The target is an ABM domain-containing protein from the Terrabacteria group, and the sequence used may represent a single domain of it.

Target sequence: MPFMIRFDQGTVTVEQYHAINQGLEDAGQGNPVGREYHVGYIEDDGRLSVVDIWDSMENFETFGETLLPVLEAVGADAGEPRILPVDNIILGQ

The binder is a nanobody (VHH), numbered sequentially along its chain.

Starting sequence: EVQLVESGGGLVQAGESLRLSCAASGSTRYVSEYGWYRQPPGKQREGVAAIKLWGRLEYAESVKGRFAISKANAKNTVYLQMNSLRPEDTAVYYCKVRKNLRDYWGQGTQVTVSS

Modelled complex:
Amino acid sequence: MPFMIRFDQGTVTVEQYHAINQGLEDAGQGNPVGREYHVGYIEDDGRLSVVDIWDSMENFETFGETLLPVLEAVGADAGEPRILPVDNIILGQ
Amino acid sequence: EVQLVESGGGLVQAGESLRLSCAASGSTRYVSEYGWYRQPPGKQREGVAAIKLWGRLEYAESVKGRFAISKANAKNTVYLQMNSLRPEDTAVYYCKVRKNLRDYWGQGTQVTVSS
Repeated sequence: MPFMIRFDQGTVTVEQYHAINQGLEDAGQGNPVGREYHVGYIEDDGRLSVVDIWDSMENFETFGETLLPVLEAVGADAGEPRILPVDNIILGQ
Repeated sequence: EVQLVESGGGLVQAGESLRLSCAASGSTRYVSEYGWYRQPPGKQREGVAAIKLWGRLEYAESVKGRFAISKANAKNTVYLQMNSLRPEDTAVYYCKVRKNLRDYWGQGTQVTVSS
């Protein structure tokens, strides 16, 4: 059962988001096992939020072990993720 | 740089309850797991309960429904509520924290369950 993960409770800026992505790439986790989709989107107030689809909680938890130190190094507050079971995914063309 | 002190162990009768506490000092920001492990007499250390990153609770099959792990963030303290204790739960119980891909361990607290 896939899970939708929303990081929309934090205060991440677009600049921080790119620094986080670079830190993940540097740690070998730019394309982590189990992340099926990643969408970074801009809120009306300019903050960066994320929606991910993960194949399992275990893979997301494992990724989190790399994500947390990267967030610390960047000084970013991603907030608590909202974790929701996925009912259906319809792929585009 | 995380220090852990367990407390709450002791001698109890089978069927009774006990609550273990683990006080964490030092920086607990960016902790990815809080856990309880135990080492029965003459056996290897085994996992008992964990709070995984973002709150998922995980339990050893032998303790499911009897034990409950929790955390009081304001006190930086992890608890293990142990109900319906059995002689086979006798062990030294250890608190563990995982941070920055490293494990930090307490020194342990003895739990002895008499029949």

The site comprises a glutamate-rich helical stretch of the target from M57 to E72, the loop from A76 to P81, and strand residues F7 and I83. All structures and effects on binding come from computer modelling, and none has been measured. Substitutions are made in the binder, and each variant is compared with the reference, the best design up to that point.

If the binder takes on Y30L+L53G+N100F+L101H, its engagement with the target is predicted to be impaired. In the starting design, Y30 (CDR1) lies against target L68 and E72, L53 (CDR2) against target G64 and L68, and L101 (CDR3) against target E65, while N100 grazes target E72. The variant cannot be placed reliably, and no one substitution can be blamed.

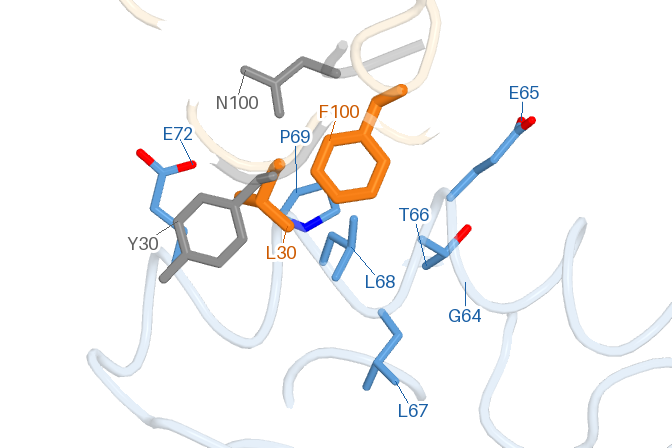
Y30L and N100F overlaid on the earlier pose near target L68, P69 and E72, with old side chains gray, new ones orange and target residues blue. Throughout, dashed lines are the polar contacts of just the one model drawn; the discussion ignores those that don't recur across predictions.

Given R56N, the binder is expected to bind no differently. CDR2 loses a salt bridge to target E61, and the shorter asparagine only brushes target M57 and E61. Hydrogen bonds appear from binder Y30 to the target A76 backbone and from binder S32 to target E65, perhaps compensating. The reference is unchanged.

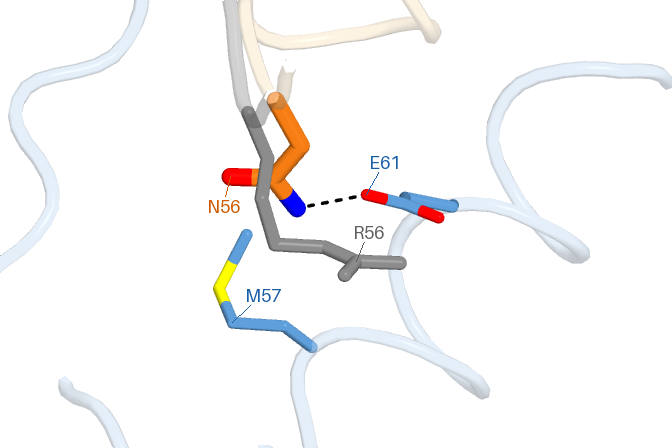
R56N with target M57 and E61.

Weaker binding is computed for N100I+L101F. Both CDR3 positions become larger hydrophobes near target E65 and E72, and no dependable pose results. Greasy side chains may suit this acidic surface poorly, although their separate effects are unknown.

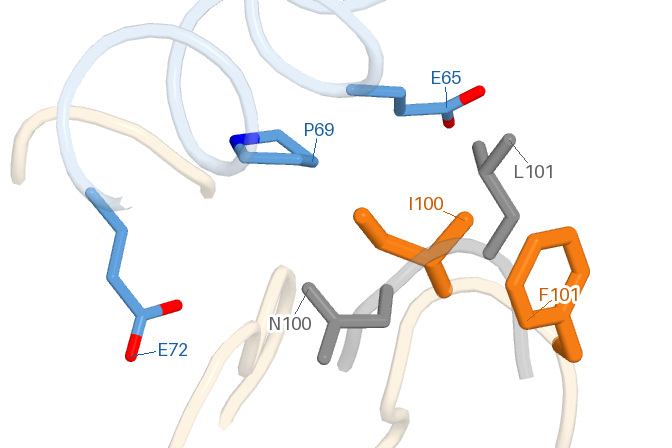
N100I and L101F with target E65, P69 and E72.

With K52L, engagement is expected to be impaired. The CDR2 lysine rests on target E61, whereas the leucine variant has no well-defined placement. This suggests that a long, positively charged side chain is useful beside the glutamate, even without a salt bridge.

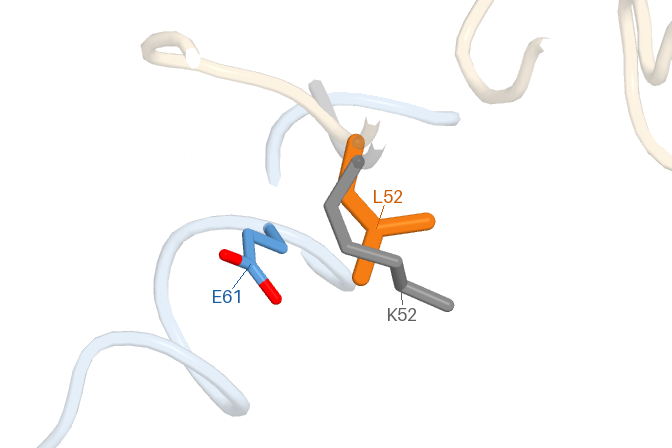
K52L overlaid on the earlier pose beside target E61.

Given L53D, the binder is predicted to bind worse. Leucine covers target G64, whose lack of a side chain exposes the helix surface, and the neighbouring L68. The aspartate variant yields no trustworthy pose, plausibly because it puts a negative charge on a nonpolar patch flanked by glutamates.

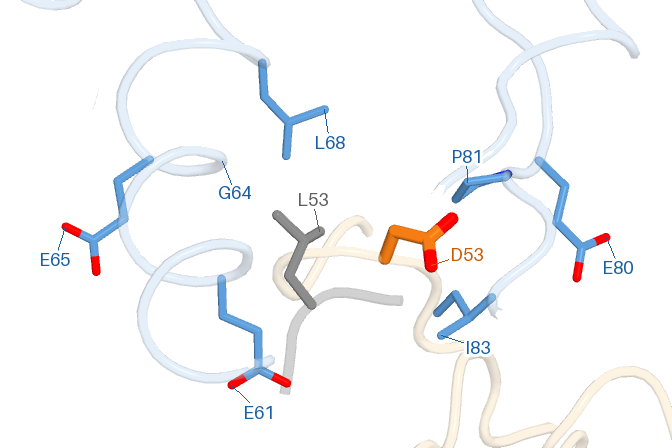
L53D with target E61, G64, E65 and L68.

The computed result for W54V is weaker binding. The CDR2 tryptophan spans target F60, G64 and P81, bridging helix and loop. Valine is probably too small to do so, and the complex is no longer modelled with confidence.

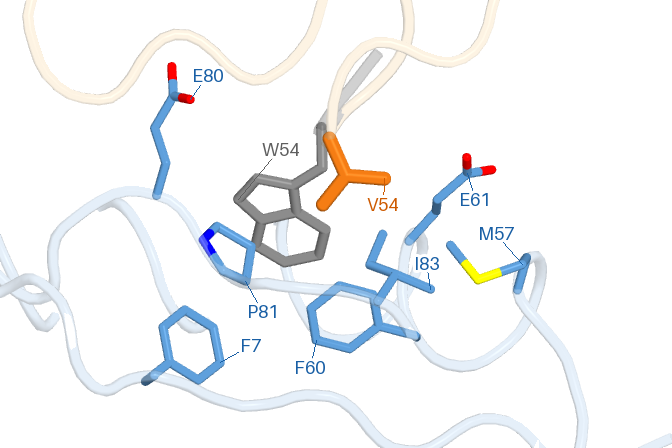
W54V with target F7, F60 and P81.

If the binder takes on V31L+R98G, engagement is predicted to be preserved. Position 31 in CDR1 only skims target L68 with either side chain. Glycine removes the CDR3 salt bridge to target E65, while binder Y30 gains contacts with target L71 and A76, and binder W54 reaches target F7. The bridge appears dispensable in this setting, but the pair is not adopted.

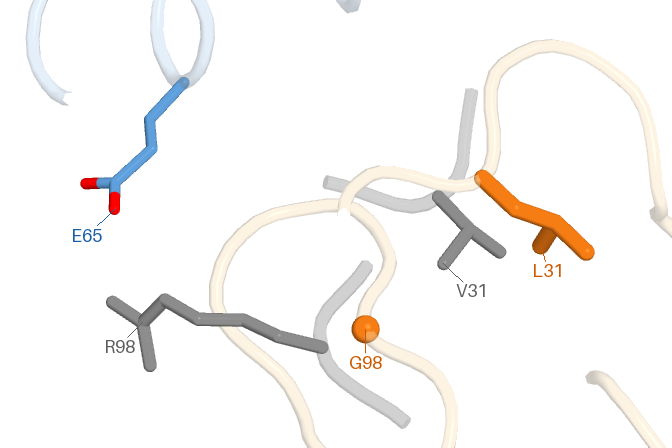
V31L and R98G, with target E65 drawn.

Given L101R, the binder is predicted to bind better. Arginine still lies along target E65, as leucine did, and adds a hydrogen bond to target T66. Its long stem and positive, hydrogen-donating tip plausibly suit this acidic stretch. Binder Y30 also engages target L71 and the A76 backbone, and binder S32 bonds to target E65, though these contacts arose with R56N too. This variant becomes the reference.

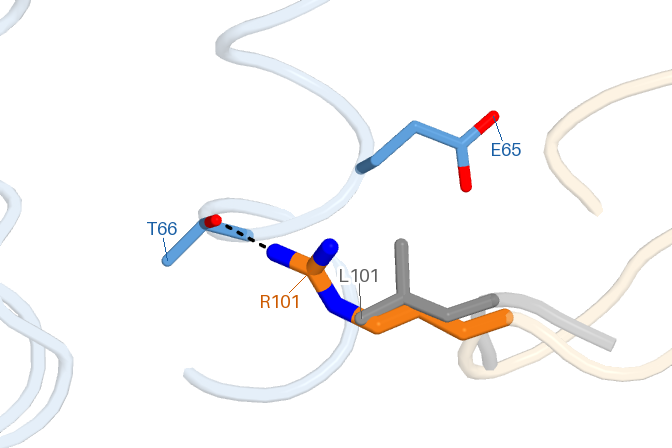
L101R with target E65 and T66.

Much weaker binding is computed for Y30W+R56I. Tyrosine sits against target L68, L71 and E72 while hydrogen-bonding to the A76 backbone, and arginine pairs with target E61. The variant has no reliable pose. Since R56N was tolerated, suspicion falls on the bulkier ring without a hydroxyl, but isoleucine may also contribute.

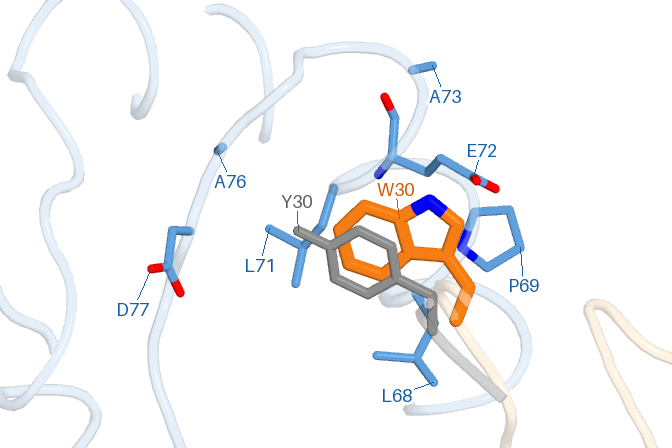
Y30W overlaid on the earlier pose near target L68, L71, E72 and A76.

With S32N+G55V, engagement is expected to be enhanced. In CDR1, serine's hydrogen bond to target E65 gives way to an asparagine that bonds to the target G64 backbone and touches L68. In CDR2, valine reaches target I83, where glycine had no stable contact. Binder Y30 adds a bond to the target A78 backbone, L53 shifts from target G64 to F60, and W54 gains target L68 while leaving E61 and the F60 backbone. The gain cannot be divided between the substitutions, and both enter the reference.

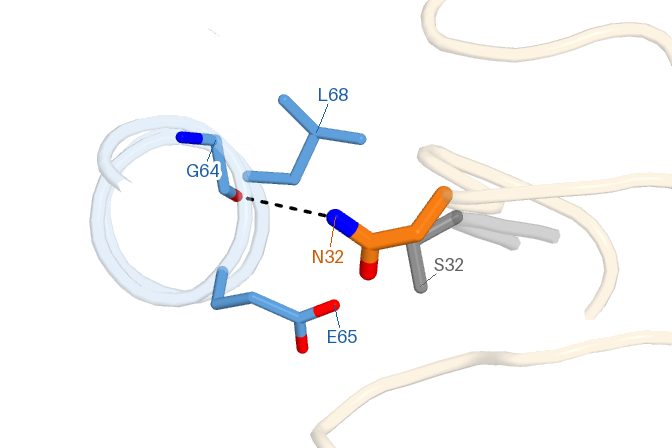
S32N with target G64, E65 and L68.

Given W54L, the binder is expected to bind worse. Leucine keeps target L68 and P81 but loses F7 and E80, and a new contact from binder V55 to target P81 does not make up the difference. Together with W54V, this suggests that the position needs a broad ring as well as hydrophobicity.

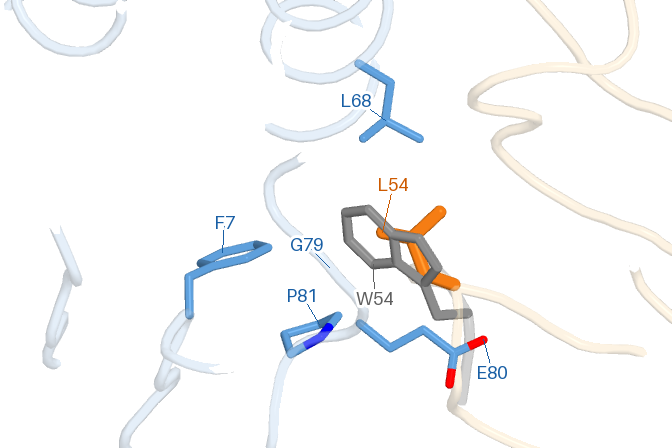
W54L with target F7, L68, E80 and P81.

For R29Q+Y30L, the computed binding is much weaker. The pair removes a CDR1 salt bridge to target D77 and the tyrosine that bonds to the backbone of target A76 and A78. No convincing pose remains, and either loss could be responsible.

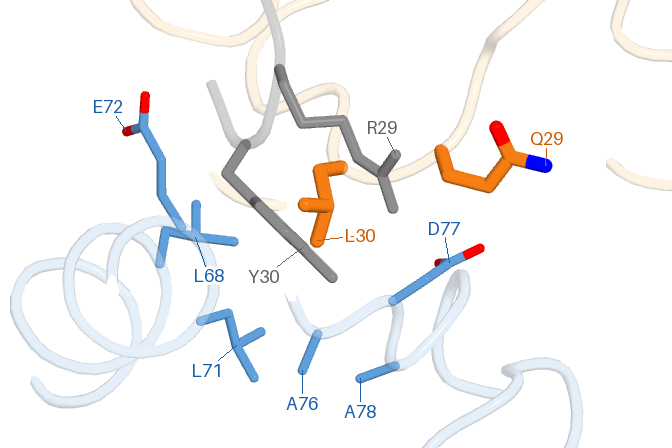
R29Q and Y30L with target L68, L71, E72, A76, D77 and A78.

If the binder takes on V55T, engagement is expected to be preserved. Threonine, similar in shape to valine but polar, leaves target I83 and just grazes E80, while binder N32 loses its contact with target L68. Neither contact seems essential, and valine stays in the reference.

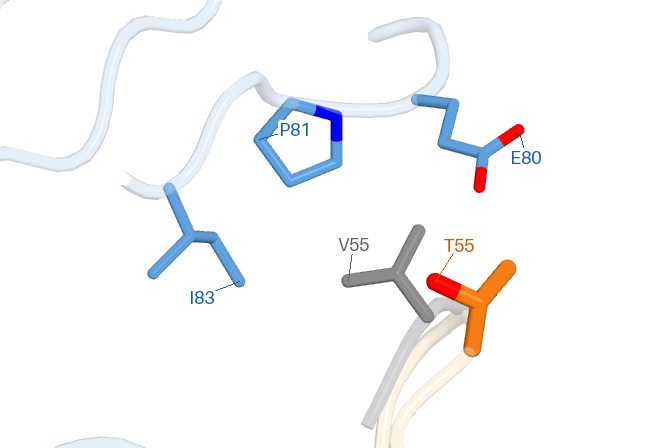
V55T with target E80, P81 and I83.

Given K52R+L53M+E58I+N100S, the binder is predicted to bind better. Arginine forms a salt bridge with target E61, which lysine now scarcely reached. Flexible methionine retains target F60 and E61 and extends over G64 and L68. Binder E58 in CDR2 lay close to the like-charged target E61, so isoleucine may relieve repulsion despite making no lasting contact. Serine largely gives up asparagine's contact with target P69, and binder R56 now also rests on target E61. The contributions are not separable, and all four substitutions are carried forward.

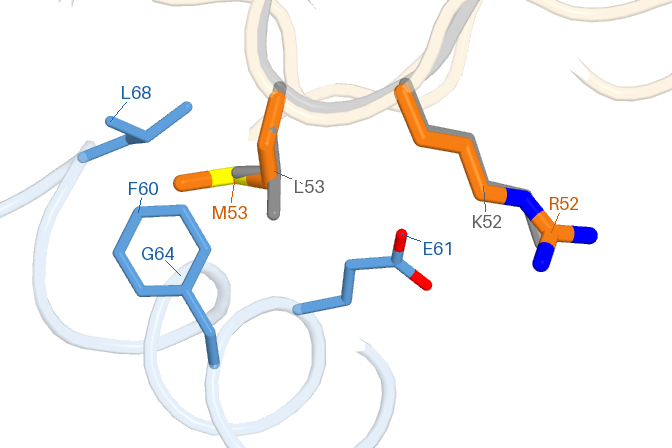
K52R and L53M with target F60, E61, G64 and L68.

Computed binding is weaker for N32E+R101T. Glutamate still touches target L68 but cannot donate asparagine's hydrogen bond to the G64 backbone. Threonine loses arginine's hold on target E65 and T66, and CDR2 contacts rearrange. Both substitutions make the binder more negative against an acidic helix, which may add to the cost.

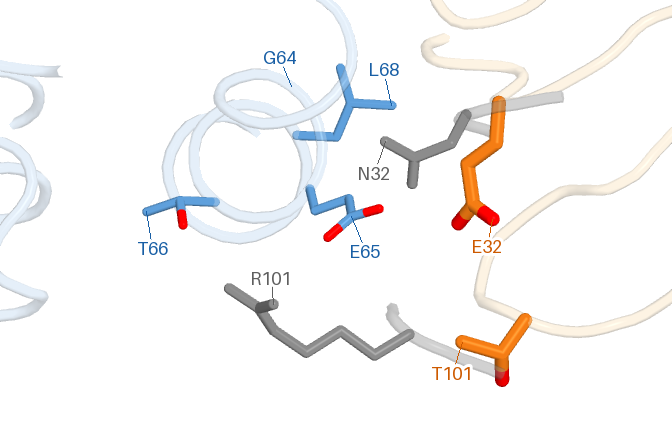
N32E and R101T with target G64, E65, T66 and L68.

With Y30R, engagement is expected to be severely impaired. The variant cannot be positioned with confidence, although arginine is electrostatically suited to nearby target E72 and D77. The likely explanation is that tyrosine combines a flat ring against target L68 and L71 with a hydroxyl placed for the loop backbone.

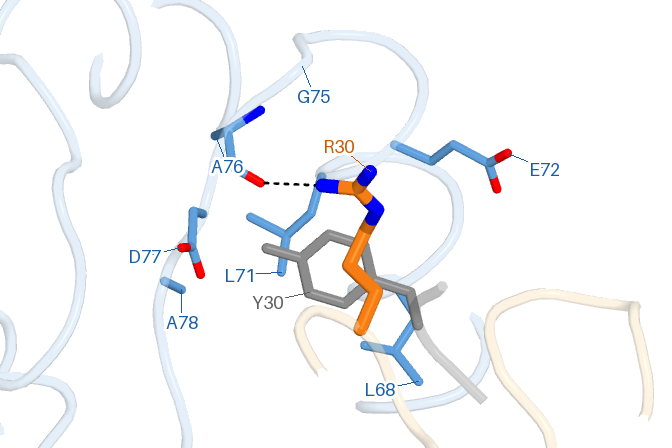
Y30R with target L68, L71, E72, A76 and A78.

Given R56Y+K99N, the binder is predicted to bind far worse. In this reference, binder R56 touches target M57 and forms salt bridges with target E58 and E61, while K99 in CDR3 pairs with target E72. Both charges are removed and the pose becomes uncertain. Lost charge pairing is a plausible cause, but tyrosine's bulk may also matter.

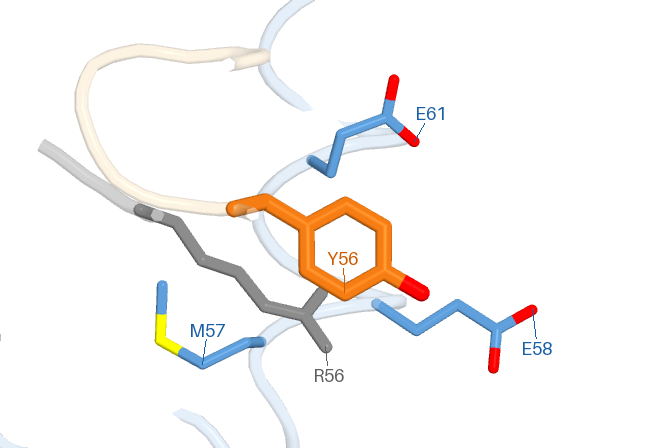
R56Y with target M57, E58 and E61.

Essentially unaltered binding is computed for V55I. Isoleucine contacts target I83 just as valine does, and its extra carbon finds no new partner. Valine is retained.

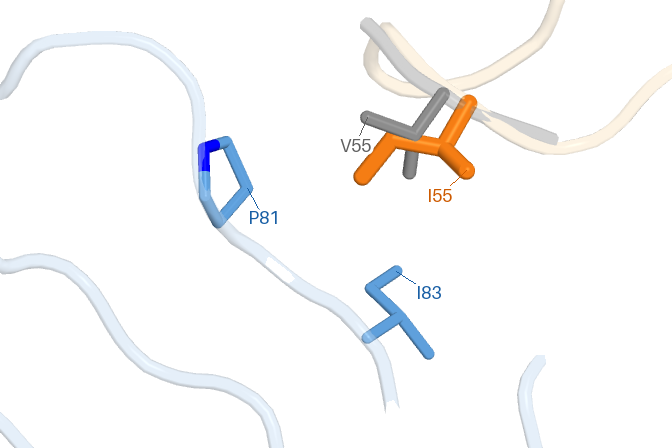
V55I with target P81 and I83.

If the binder takes on R98D, engagement is predicted to be impaired. The salt bridge to target E65 disappears, as do the contacts of binder N32 with target L68 and binder R56 with target M57, and the bridge from binder R52 to target E61. Because glycine was tolerated here, albeit with V31L in an earlier reference, the added negative charge may matter more than the missing arginine.

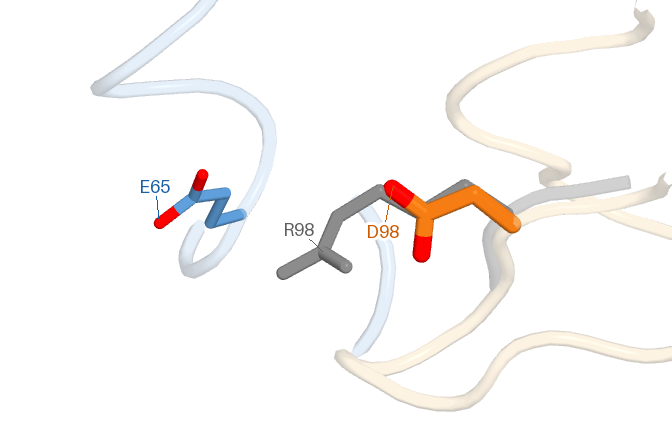
R98D with target E65.

The best design overall carries S32N+K52R+L53M+G55V+E58I+N100S+L101R. Its interface is modelled with confidence, and it is predicted to bind far better than the starting design.

Final sequence: EVQLVESGGGLVQAGESLRLSCAASGSTRYVNEYGWYRQPPGKQREGVAAIRMWVRLIYAESVKGRFAISKANAKNTVYLQMNSLRPEDTAVYYCKVRKSRRDYWGQGTQVTVSS

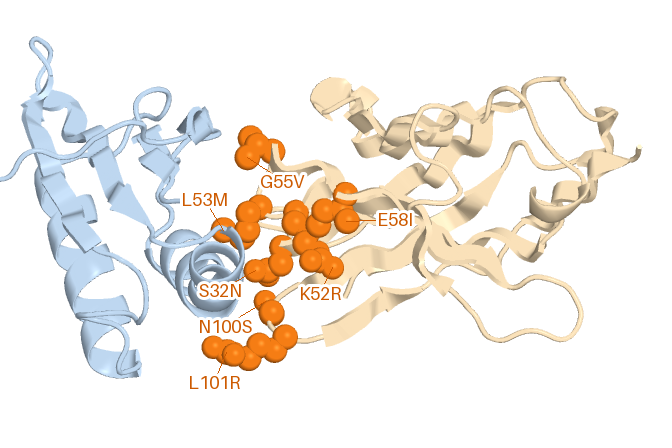
The final complex, with the target pale blue, the binder pale orange and side chains that differ from the start shown as orange spheres.

For this target, the predictions favor an aromatic and hydrophobic centre bordered by positive charge. Binder position 30 favors tyrosine, against target L68 and L71 and bonded to the loop backbone, and position 54 favors tryptophan, spanning target F7, L68, E80 and P81. Position 53 suits methionine or leucine, and asparagine at 32 offers a hydrogen bond to the target G64 backbone. Position 55 accepts valine, isoleucine or threonine.

Around this centre, the favored design places binder R29 at target D77, R52 and R56 at target E61, R98 and R101 at target E65, and K99 at target E72. Single substitutions best support the basic residues at 52 and 101, whereas the bridges from 56 and 98 appeared expendable in the starting design. The predictions disfavor acidic residues at binder positions 53 and 98, and possibly 32 and 58, as well as leucine at 52, smaller side chains at 54, and replacement of the tyrosine at 30, even by a positive residue.